# Changes to a minibinder against nucleoside diphosphate kinase regulator

The target was the nucleoside diphosphate kinase regulator from Alphaproteobacteria.

Target sequence: MSTQTSTQPLPPIALRPDDRAKLEQIAQANFSRNPDTADYLAREIERARVLAPDEAGRDFVTMGSWVTFRDETTGRTRRVMLVYPEHADVSAGRISVLTPIGAALVGLSKGQSIAWTTPSGEERSLTILEVEADDAAAA

Starting binder sequence: MSKLEKKLLKRIEELGEFAAGESPELQLKAFKKLIKEFQKKGLKLSEKDIEYYFKKFKEALKRNQ

Here is the predicted structure of the unmutated complex.
């Protein structure tokens, strides 16, 4: 009998310094328009470890990464690129960090899982399978 | 429902999941592009068909915020 079951231990995340700085600006600019996601993103930025220059960053979801993940609710494998809002193009698989899925992905690494509850009350989760950096697209 | 229509409905559900939280303009653009993709595959869609799929897309968006 679960009296304190939490689906909520947030996985540790890591951010490149320039991503952290720009993500903070974007969260601040969007608190009025998109408060729930902006607040979530601001909290993730606050707790994130900052990647050192010599750390392997290829396993972390950074801005501009292509991310392959398994949607654990459906069992489907999906591939998206995480981008800043001005570069969003959902039909090309480029999702904004200001979307619920985009915000959940940022800073995760291969093998990590994260869970959340949709507005309709449905529990969702995903697991990172692969991360591919794309430095040219992110700029 | 045809095989192509079943595929479109699945794609609309997925689009609702990934477009949740995007601006209405980006959502509409993505929906229109998806419709054009299936028209190029040979699916003939009336205005009423497109309205039906747009309603399904809006429902999927609402479920995912």
């Amino acid at each position: 009998m679960s009296t304190q079951t939490s689906t909520q231990p947030l996985p540790p995340i890591a951010l490149r310094p320039d991503d952290r700085a720009k993500l903070e600006q974007i969260a601040q600019a969007n608190f009025s328009r998109n408060p729930d996601t902006a607040d979530y993103l601001a909290r993730e930025i606050e707790r994130a470890r900052v990647l050192a220059p010599d750390e392997a960053g290829r396993d972390f979801v950074t801005m501009g990464s292509w991310v392959t993940f398994r949607d654990e609710t459906t069992g489907r494998t999906r591939r998206v690129m995480l981008v800043y809002p001005e570069h969003a193009d959902v039909s090309a698989g480029r999702i904004s960090v200001l979307t619920p899925i985009g915000a959940a992905l940022v800073g995760l690494s291969k093998g990590q899982s994260i869970a959340w509850t949709t507005p309709s009350g449905e529990e969702r989760s995903l697991t990172i399978l692969e991360v591919e950096a794309d430095d040219a697209a992110a700029a | 429902m045809s095989k192509l229509e079943k595929k479109l409905l699945k794609r609309i559900e997925e689009l609702g999941e990934f477009a949740a939280g995007e601006s209405p303009e980006l959502q509409l653009k993505a929906f229109k592009k998806l419709i054009k993709e299936f028209q190029k595959k040979g699916l003939k869609l009336s205005e009423k068909d497109i309205e039906y799929y747009f309603k399904k897309f809006k429902e999927a968006l609402k479920r995912n915020q």

All structures and binding outcomes described here were computed, not measured.

1. L26V shortened a leucine in the binder's second helix that lay against target A88. With this change, predicted engagement was greatly enhanced, and the variant became the reference, the best design so far and the basis for the next step. Valine kept the A88 contact, while binder E22 left target V90 to pack against and hydrogen-bond with target S96, and binder R63 reached target S120. The smaller side chain may have let the neighboring loop settle better.

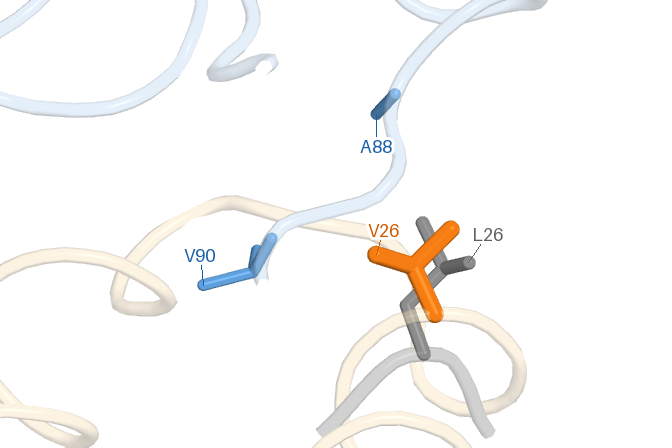
L26V beside target A88 and V90, with the old side chain gray, the new one orange and target residues blue. Throughout, dashed lines are the polar contacts of just the one model drawn; the text goes by what most predictions agree on, which may be fewer bonds.

2. A19P replaced a first-helix alanine that rested on target V90. In this variant, the predicted interaction was greatly weakened, and the change was dropped. The binder could not be placed with confidence. Proline lacks a backbone amide hydrogen and probably distorted the helix where it met the target.

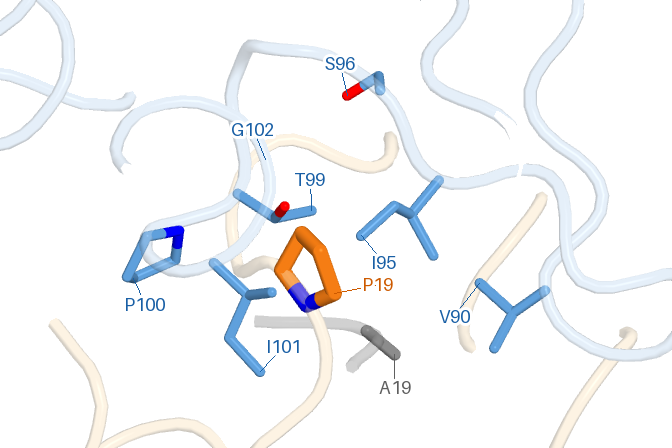
A19P laid onto the earlier pose, near target V90, I95 and I101.

3. L15V/A20S/K62I altered three marginal contacts: binder L15 grazed target V90, binder A20 target L98, T99 and P100, and binder K62 target P119. The variant was predicted to fall far short of the reference and was discarded. Binder V15 still grazed V90, I62 brushed target S120, and S20 had no steady partner. Binder E22 regained V90 but lost a hydrogen bond to target S96, and binder R63 came off S120. No single change could be blamed.

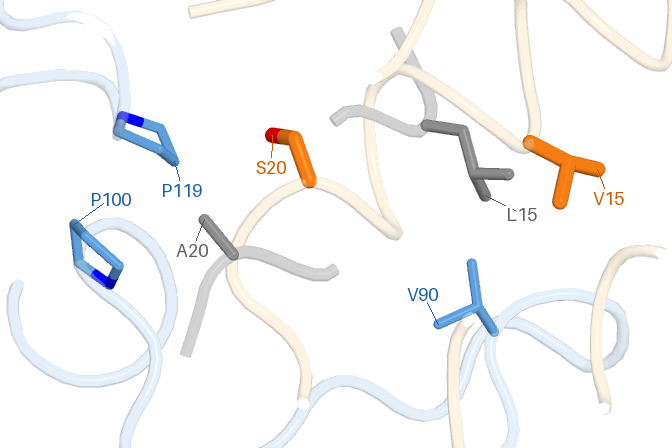
L15V and A20S with target V90, P100 and P119.

4. V26K put a lysine in place of the valine lying on target A88. Against the reference, its predicted hold was far looser, so valine stayed. No reliable pose emerged. With valine also ahead of leucine, this spot seemed to suit a compact, nonpolar side chain.

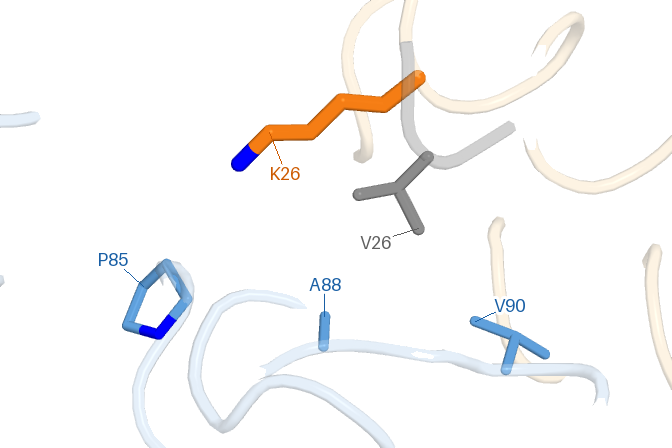
V26K with target P85, A88 and V90.

5. F18L removed a first-helix ring that contacted target F69, R78, V80, I95 and I101. With leucine, predicted engagement was enhanced, and this became the reference. L18 touched target R78, V80, V90 and I95. Binder E14 gained packing with target R76 and a backbone hydrogen bond to R78, while binder E17 traded its salt bridge with target R124 for one with R76. The smaller residue perhaps seated the helix better beside R76 and R78.

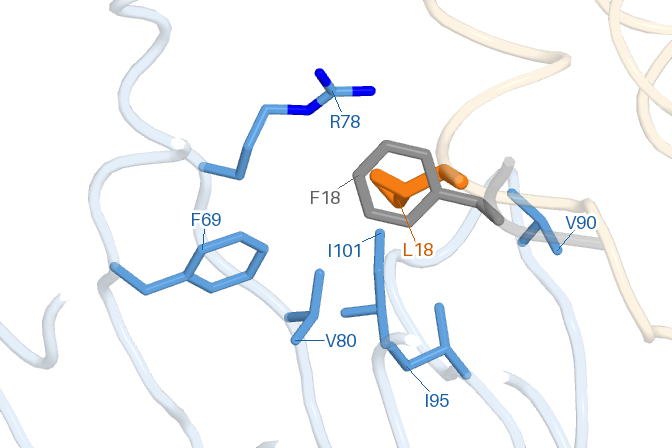
F18L among target F69, R78, V80, V90, I95 and I101.

6. L15I exchanged a leucine that only skimmed target V90 for its beta-branched isomer. The predicted interaction was preserved, and the reference stood. I15 and binder A30 both packed against V90, but the closer nonpolar contact brought no evident benefit.

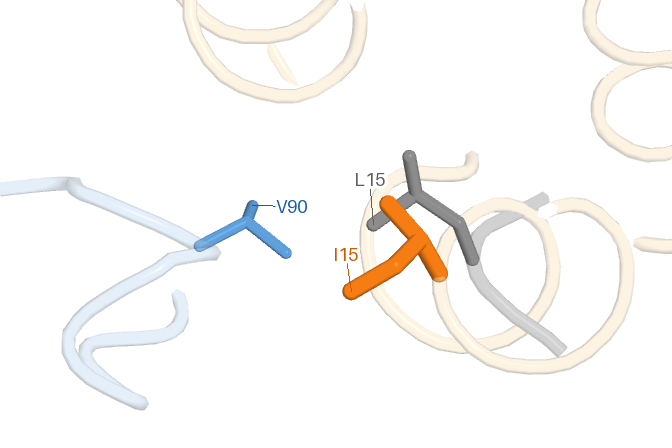
L15I next to target V90.

7. A20L/A30N/N64E changed binder A20, lightly touching target T99 and P100, binder A30, lightly touching target V90 and S91, and binder N64, hydrogen-bonded to target R124. The variant was predicted to underperform the reference badly and was set aside. Its placement was uncertain. Crowding at either alanine site or loss of the hydrogen bond could have contributed.

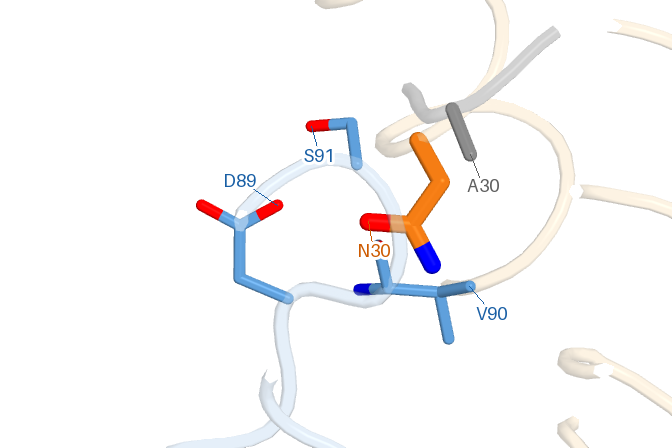
A30N with target D89, V90 and S91.

8. E22M replaced the loop glutamate that lay against target V90, S96 and T99 and hydrogen-bonded to the S96 backbone. The modelled hold was far looser than that of the reference, so glutamate stayed. No dependable pose was found. Methionine offers similar reach but no carboxylate, suggesting that the polar tip mattered.

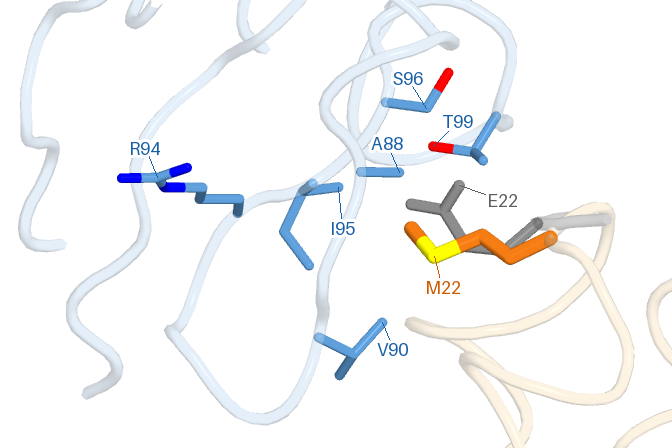
E22M with target V90, S96 and T99.

9. L15F introduced a ring where leucine grazed target V90. With this change, predicted engagement was about the same, and it was not adopted. F15 lay against target V90 and S91, and binder A30 gained contact with V90 as binder E22 lost it. The position apparently had room for a larger hydrophobic residue without needing one.

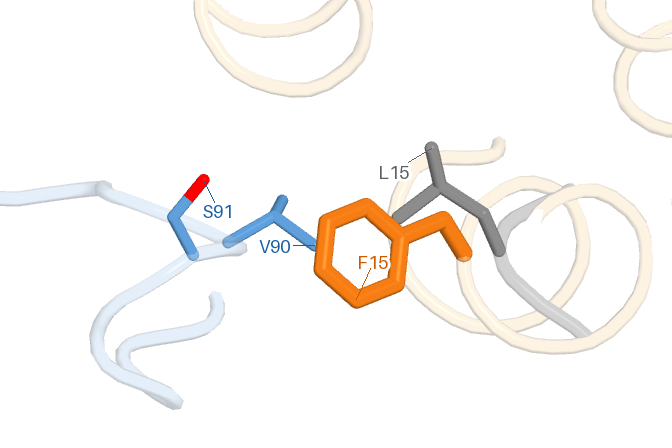
L15F beside target V90 and S91.

10. R63N replaced a third-helix arginine that brushed target T118 and S120. In this variant, the computed interaction was preserved, and the reference was kept. N63 made a backbone hydrogen bond to target R124, and binder L15 settled against target V90. The arginine's charge seemed to contribute little.

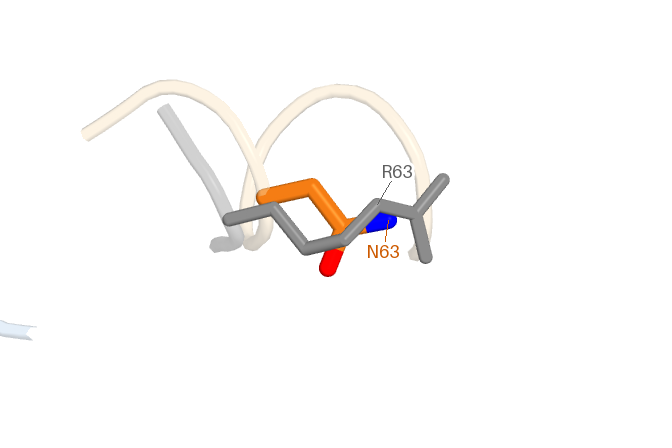
R63N, with no target residue near enough to be drawn.

11. G21H added a side chain to a loop glycine that skimmed target L98, T99 and P100. The variant was predicted to do far worse than the reference and was dropped. Histidine packed against target T99, P100 and P119, and binder K33 gained a salt bridge with target D89. These gains did not explain the result; the loop may have needed a backbone shape most accessible to glycine.

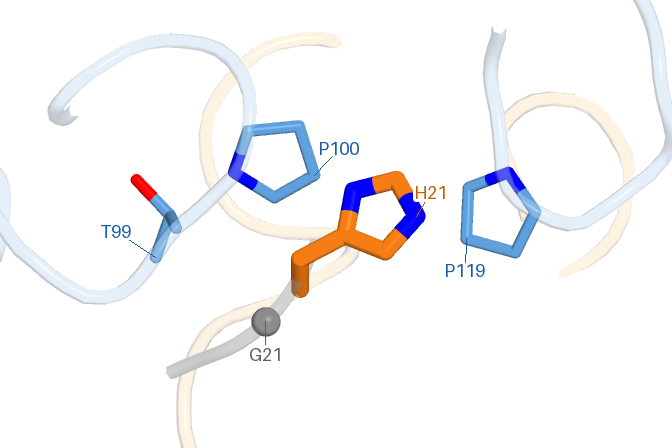
G21H with target T99, P100 and P119.

12. E17D/E22A/A30L changed binder E17, salt-bridged to target R76 and R78 but near the like-charged D71, binder E22, bonded to the target S96 backbone, and binder A30, grazing target V90 and S91. Relative to the reference, the predicted hold was far looser, and nothing was kept. The pose was unresolved. Step 8 made the loss of E22 a plausible cause, though it was not isolated here.

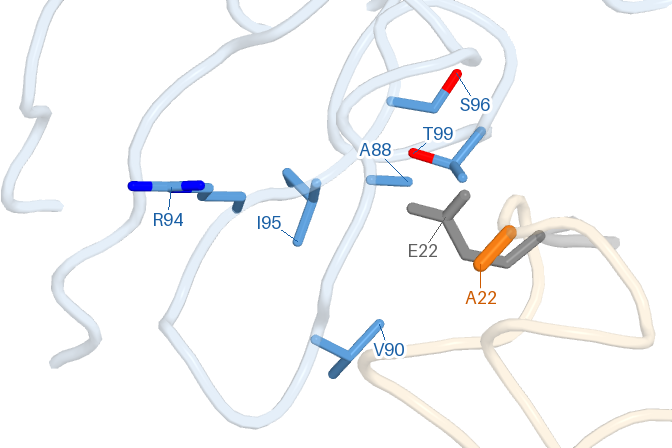
E22A laid onto the earlier pose, near target V90, S96 and T99.

13. E17L/A30L/K33L put leucines in place of the glutamate paired with target R76 and R78, the alanine near target V90 and S91, and the lysine resting on S91. With these changes, predicted engagement was severely impaired, and the reference stood. No trustworthy placement emerged. Lost salt bridges or added bulk at binder position 30 might have been responsible.

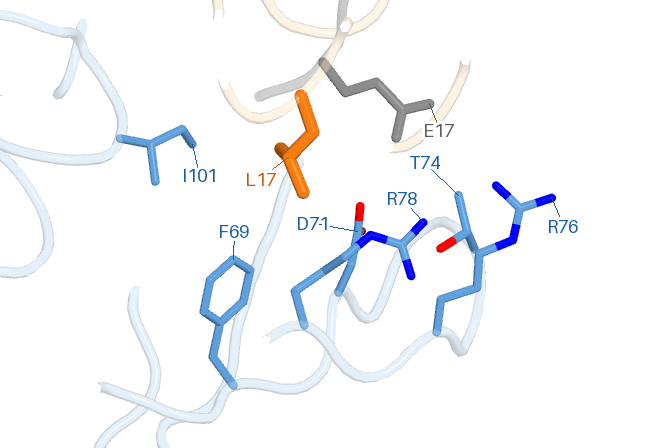
E17L with target D71, R76 and R78.

14. E22D kept the charge but shortened the side chain that reached target V90, S96 and T99. The predicted interaction was greatly weakened, and glutamate was retained. Aspartate only brushed those residues and lost the bond to the S96 backbone. The links from binder E14 to target R78 and binder K33 to target D89 also went. Together with E22M, this suggested that both length and carboxylate were needed.

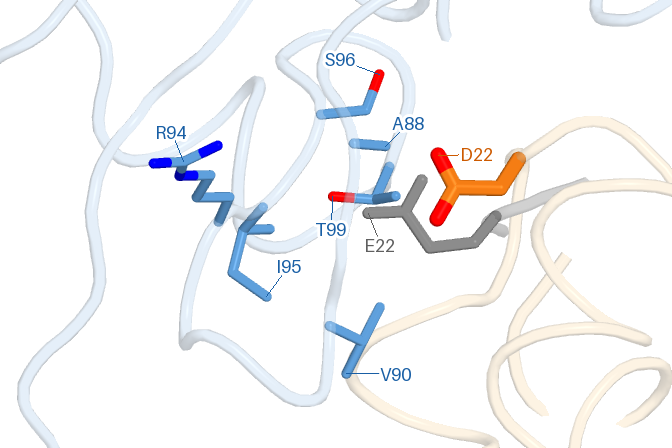
E22D with target A88, V90, S96 and T99.

15. K10E/L15I/A20P changed binder K10, which had no steady target contact, binder L15, grazing target V90, and binder A20, grazing target T99 and P100. The variant was predicted to outperform the reference and replaced it. I15 packed against V90, P20 kept the light contacts, and E10 still had no partner. Binder R11 gained a hydrogen bond to the target S91 backbone, while binder E14 gave up its polar links to target R76 and R78 and packed on R78. L15I alone had been neutral, so the gain probably involved the other changes, perhaps through proline stiffening the loop.

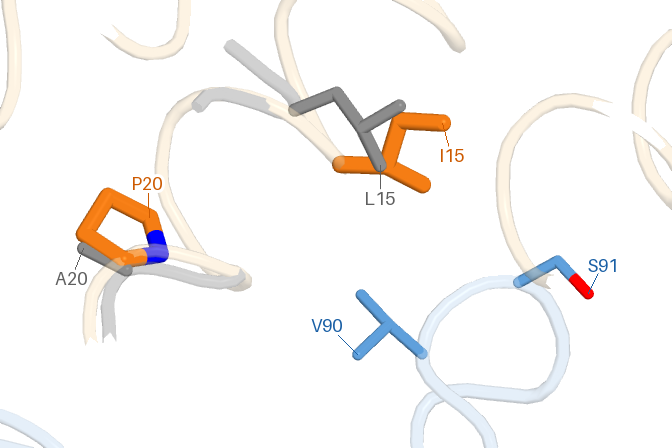
L15I and A20P with target V90 and S91.

16. G21R placed arginine at the glycine skirting target L98, T99 and P100. Judged against the reference, its predicted hold was looser, so glycine stayed. Arginine hydrogen-bonded to target T37 and binder P20 packed on target P100, but binder R11 and K33 lost their links to target S91 and D89. As with histidine, new contacts apparently could not make up for losing glycine's backbone freedom.

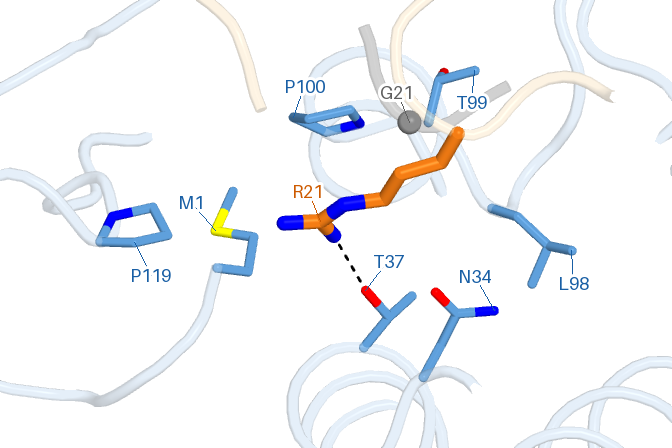
G21R with target T37, L98, T99 and P100.

17. E22R/V26E/Q65N reversed the charge facing target S96, added a charge against target A88, and shortened the terminal residue, which had a backbone hydrogen bond to target S120. With these changes, predicted engagement was severely impaired, and none was kept. The binder had no convincing pose. This fitted the earlier sensitivity of binder positions 22 and 26, although the effects could not be separated.

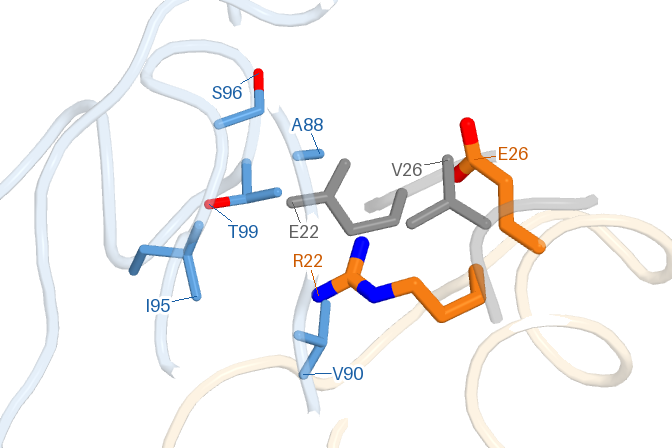
E22R and V26E laid onto the earlier pose, near target A88, V90, S96 and T99.

18. L18F restored the original ring where leucine now rested on target V80. In this variant, the modelled interaction was greatly weakened, and leucine stayed. Phenylalanine again touched target F69, R78, V80, I95 and I101, so the contacts alone did not explain the decline. The result agreed with step 5 and suggested that the ring fitted less comfortably despite its wider reach.

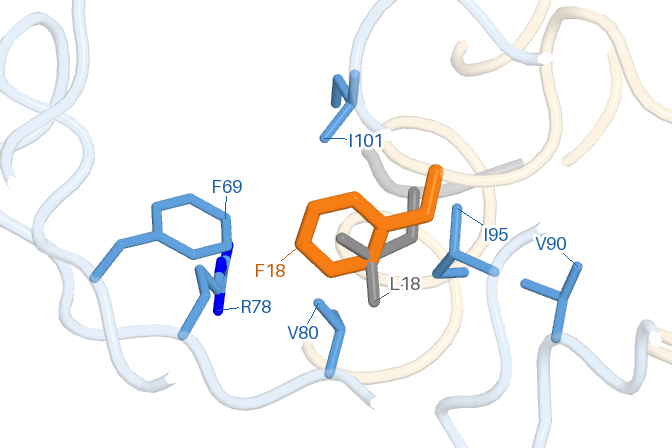
L18F among target F69, R78, V80, I95 and I101.

19. L18D/E22M/V26K changed the leucine on target V80, the glutamate on target V90, S96 and T99, and the valine on target A88. The variant was predicted to underperform the reference and was dropped. The pose shifted: binder D18 formed a salt bridge with target R78 and touched I95, binder M22 kept only V90, and binder K26 had no steady partner. Binder E17 lost its salt bridges. The rearrangement may explain why the decline was milder than for E22M or V26K alone in earlier references.

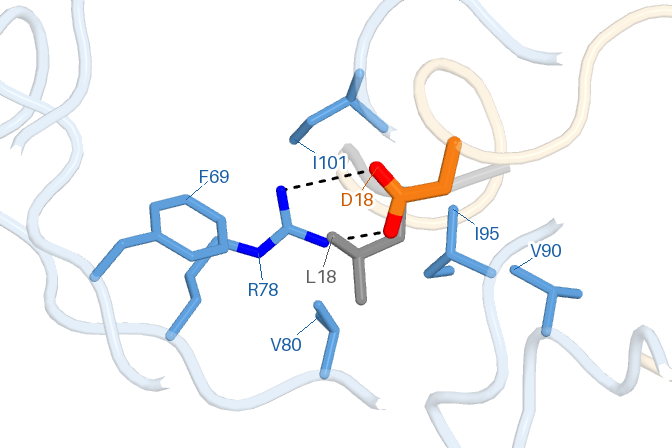
L18D with target R78, V80 and I95.

The best design came from step 15 and carried K10E/L15I/F18L/A20P/L26V. It was predicted to bind far better than the start, with a confidently modelled interface.

Final binder sequence: MSKLEKKLLERIEEIGELAPGESPEVQLKAFKKLIKEFQKKGLKLSEKDIEYYFKKFKEALKRNQ

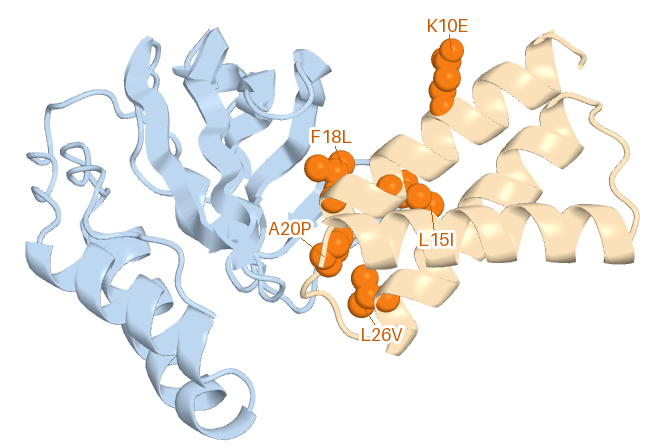
The final complex, with the target pale blue, the binder pale orange and side chains that differ from the start as orange spheres.

The predictions favored modest nonpolar side chains against the target's hydrophobic surface: leucine at binder position 18 on target V80, valine at 26 on target A88, and alanines at 19 and 30 on target V90, though position 30 was only varied alongside other changes. Position 15, also facing V90, accepted leucine, isoleucine or phenylalanine. In the binder's loop, they favored glycine at 21 and a glutamate at 22 reaching the target S96 backbone, with proline accepted at 20. Polar contacts surrounded this center: binder E13 paired with target R76, E17 with target R76 and R78, and K33 with target D89, while binder R11 and N64 hydrogen-bonded to target S91 and R124, respectively.

The predictions disfavored phenylalanine at binder position 18, proline within the helix at 19, large side chains at 21, every replacement tried for E22, and length or charge at 26. Added contacts alone were a poor guide to a better design.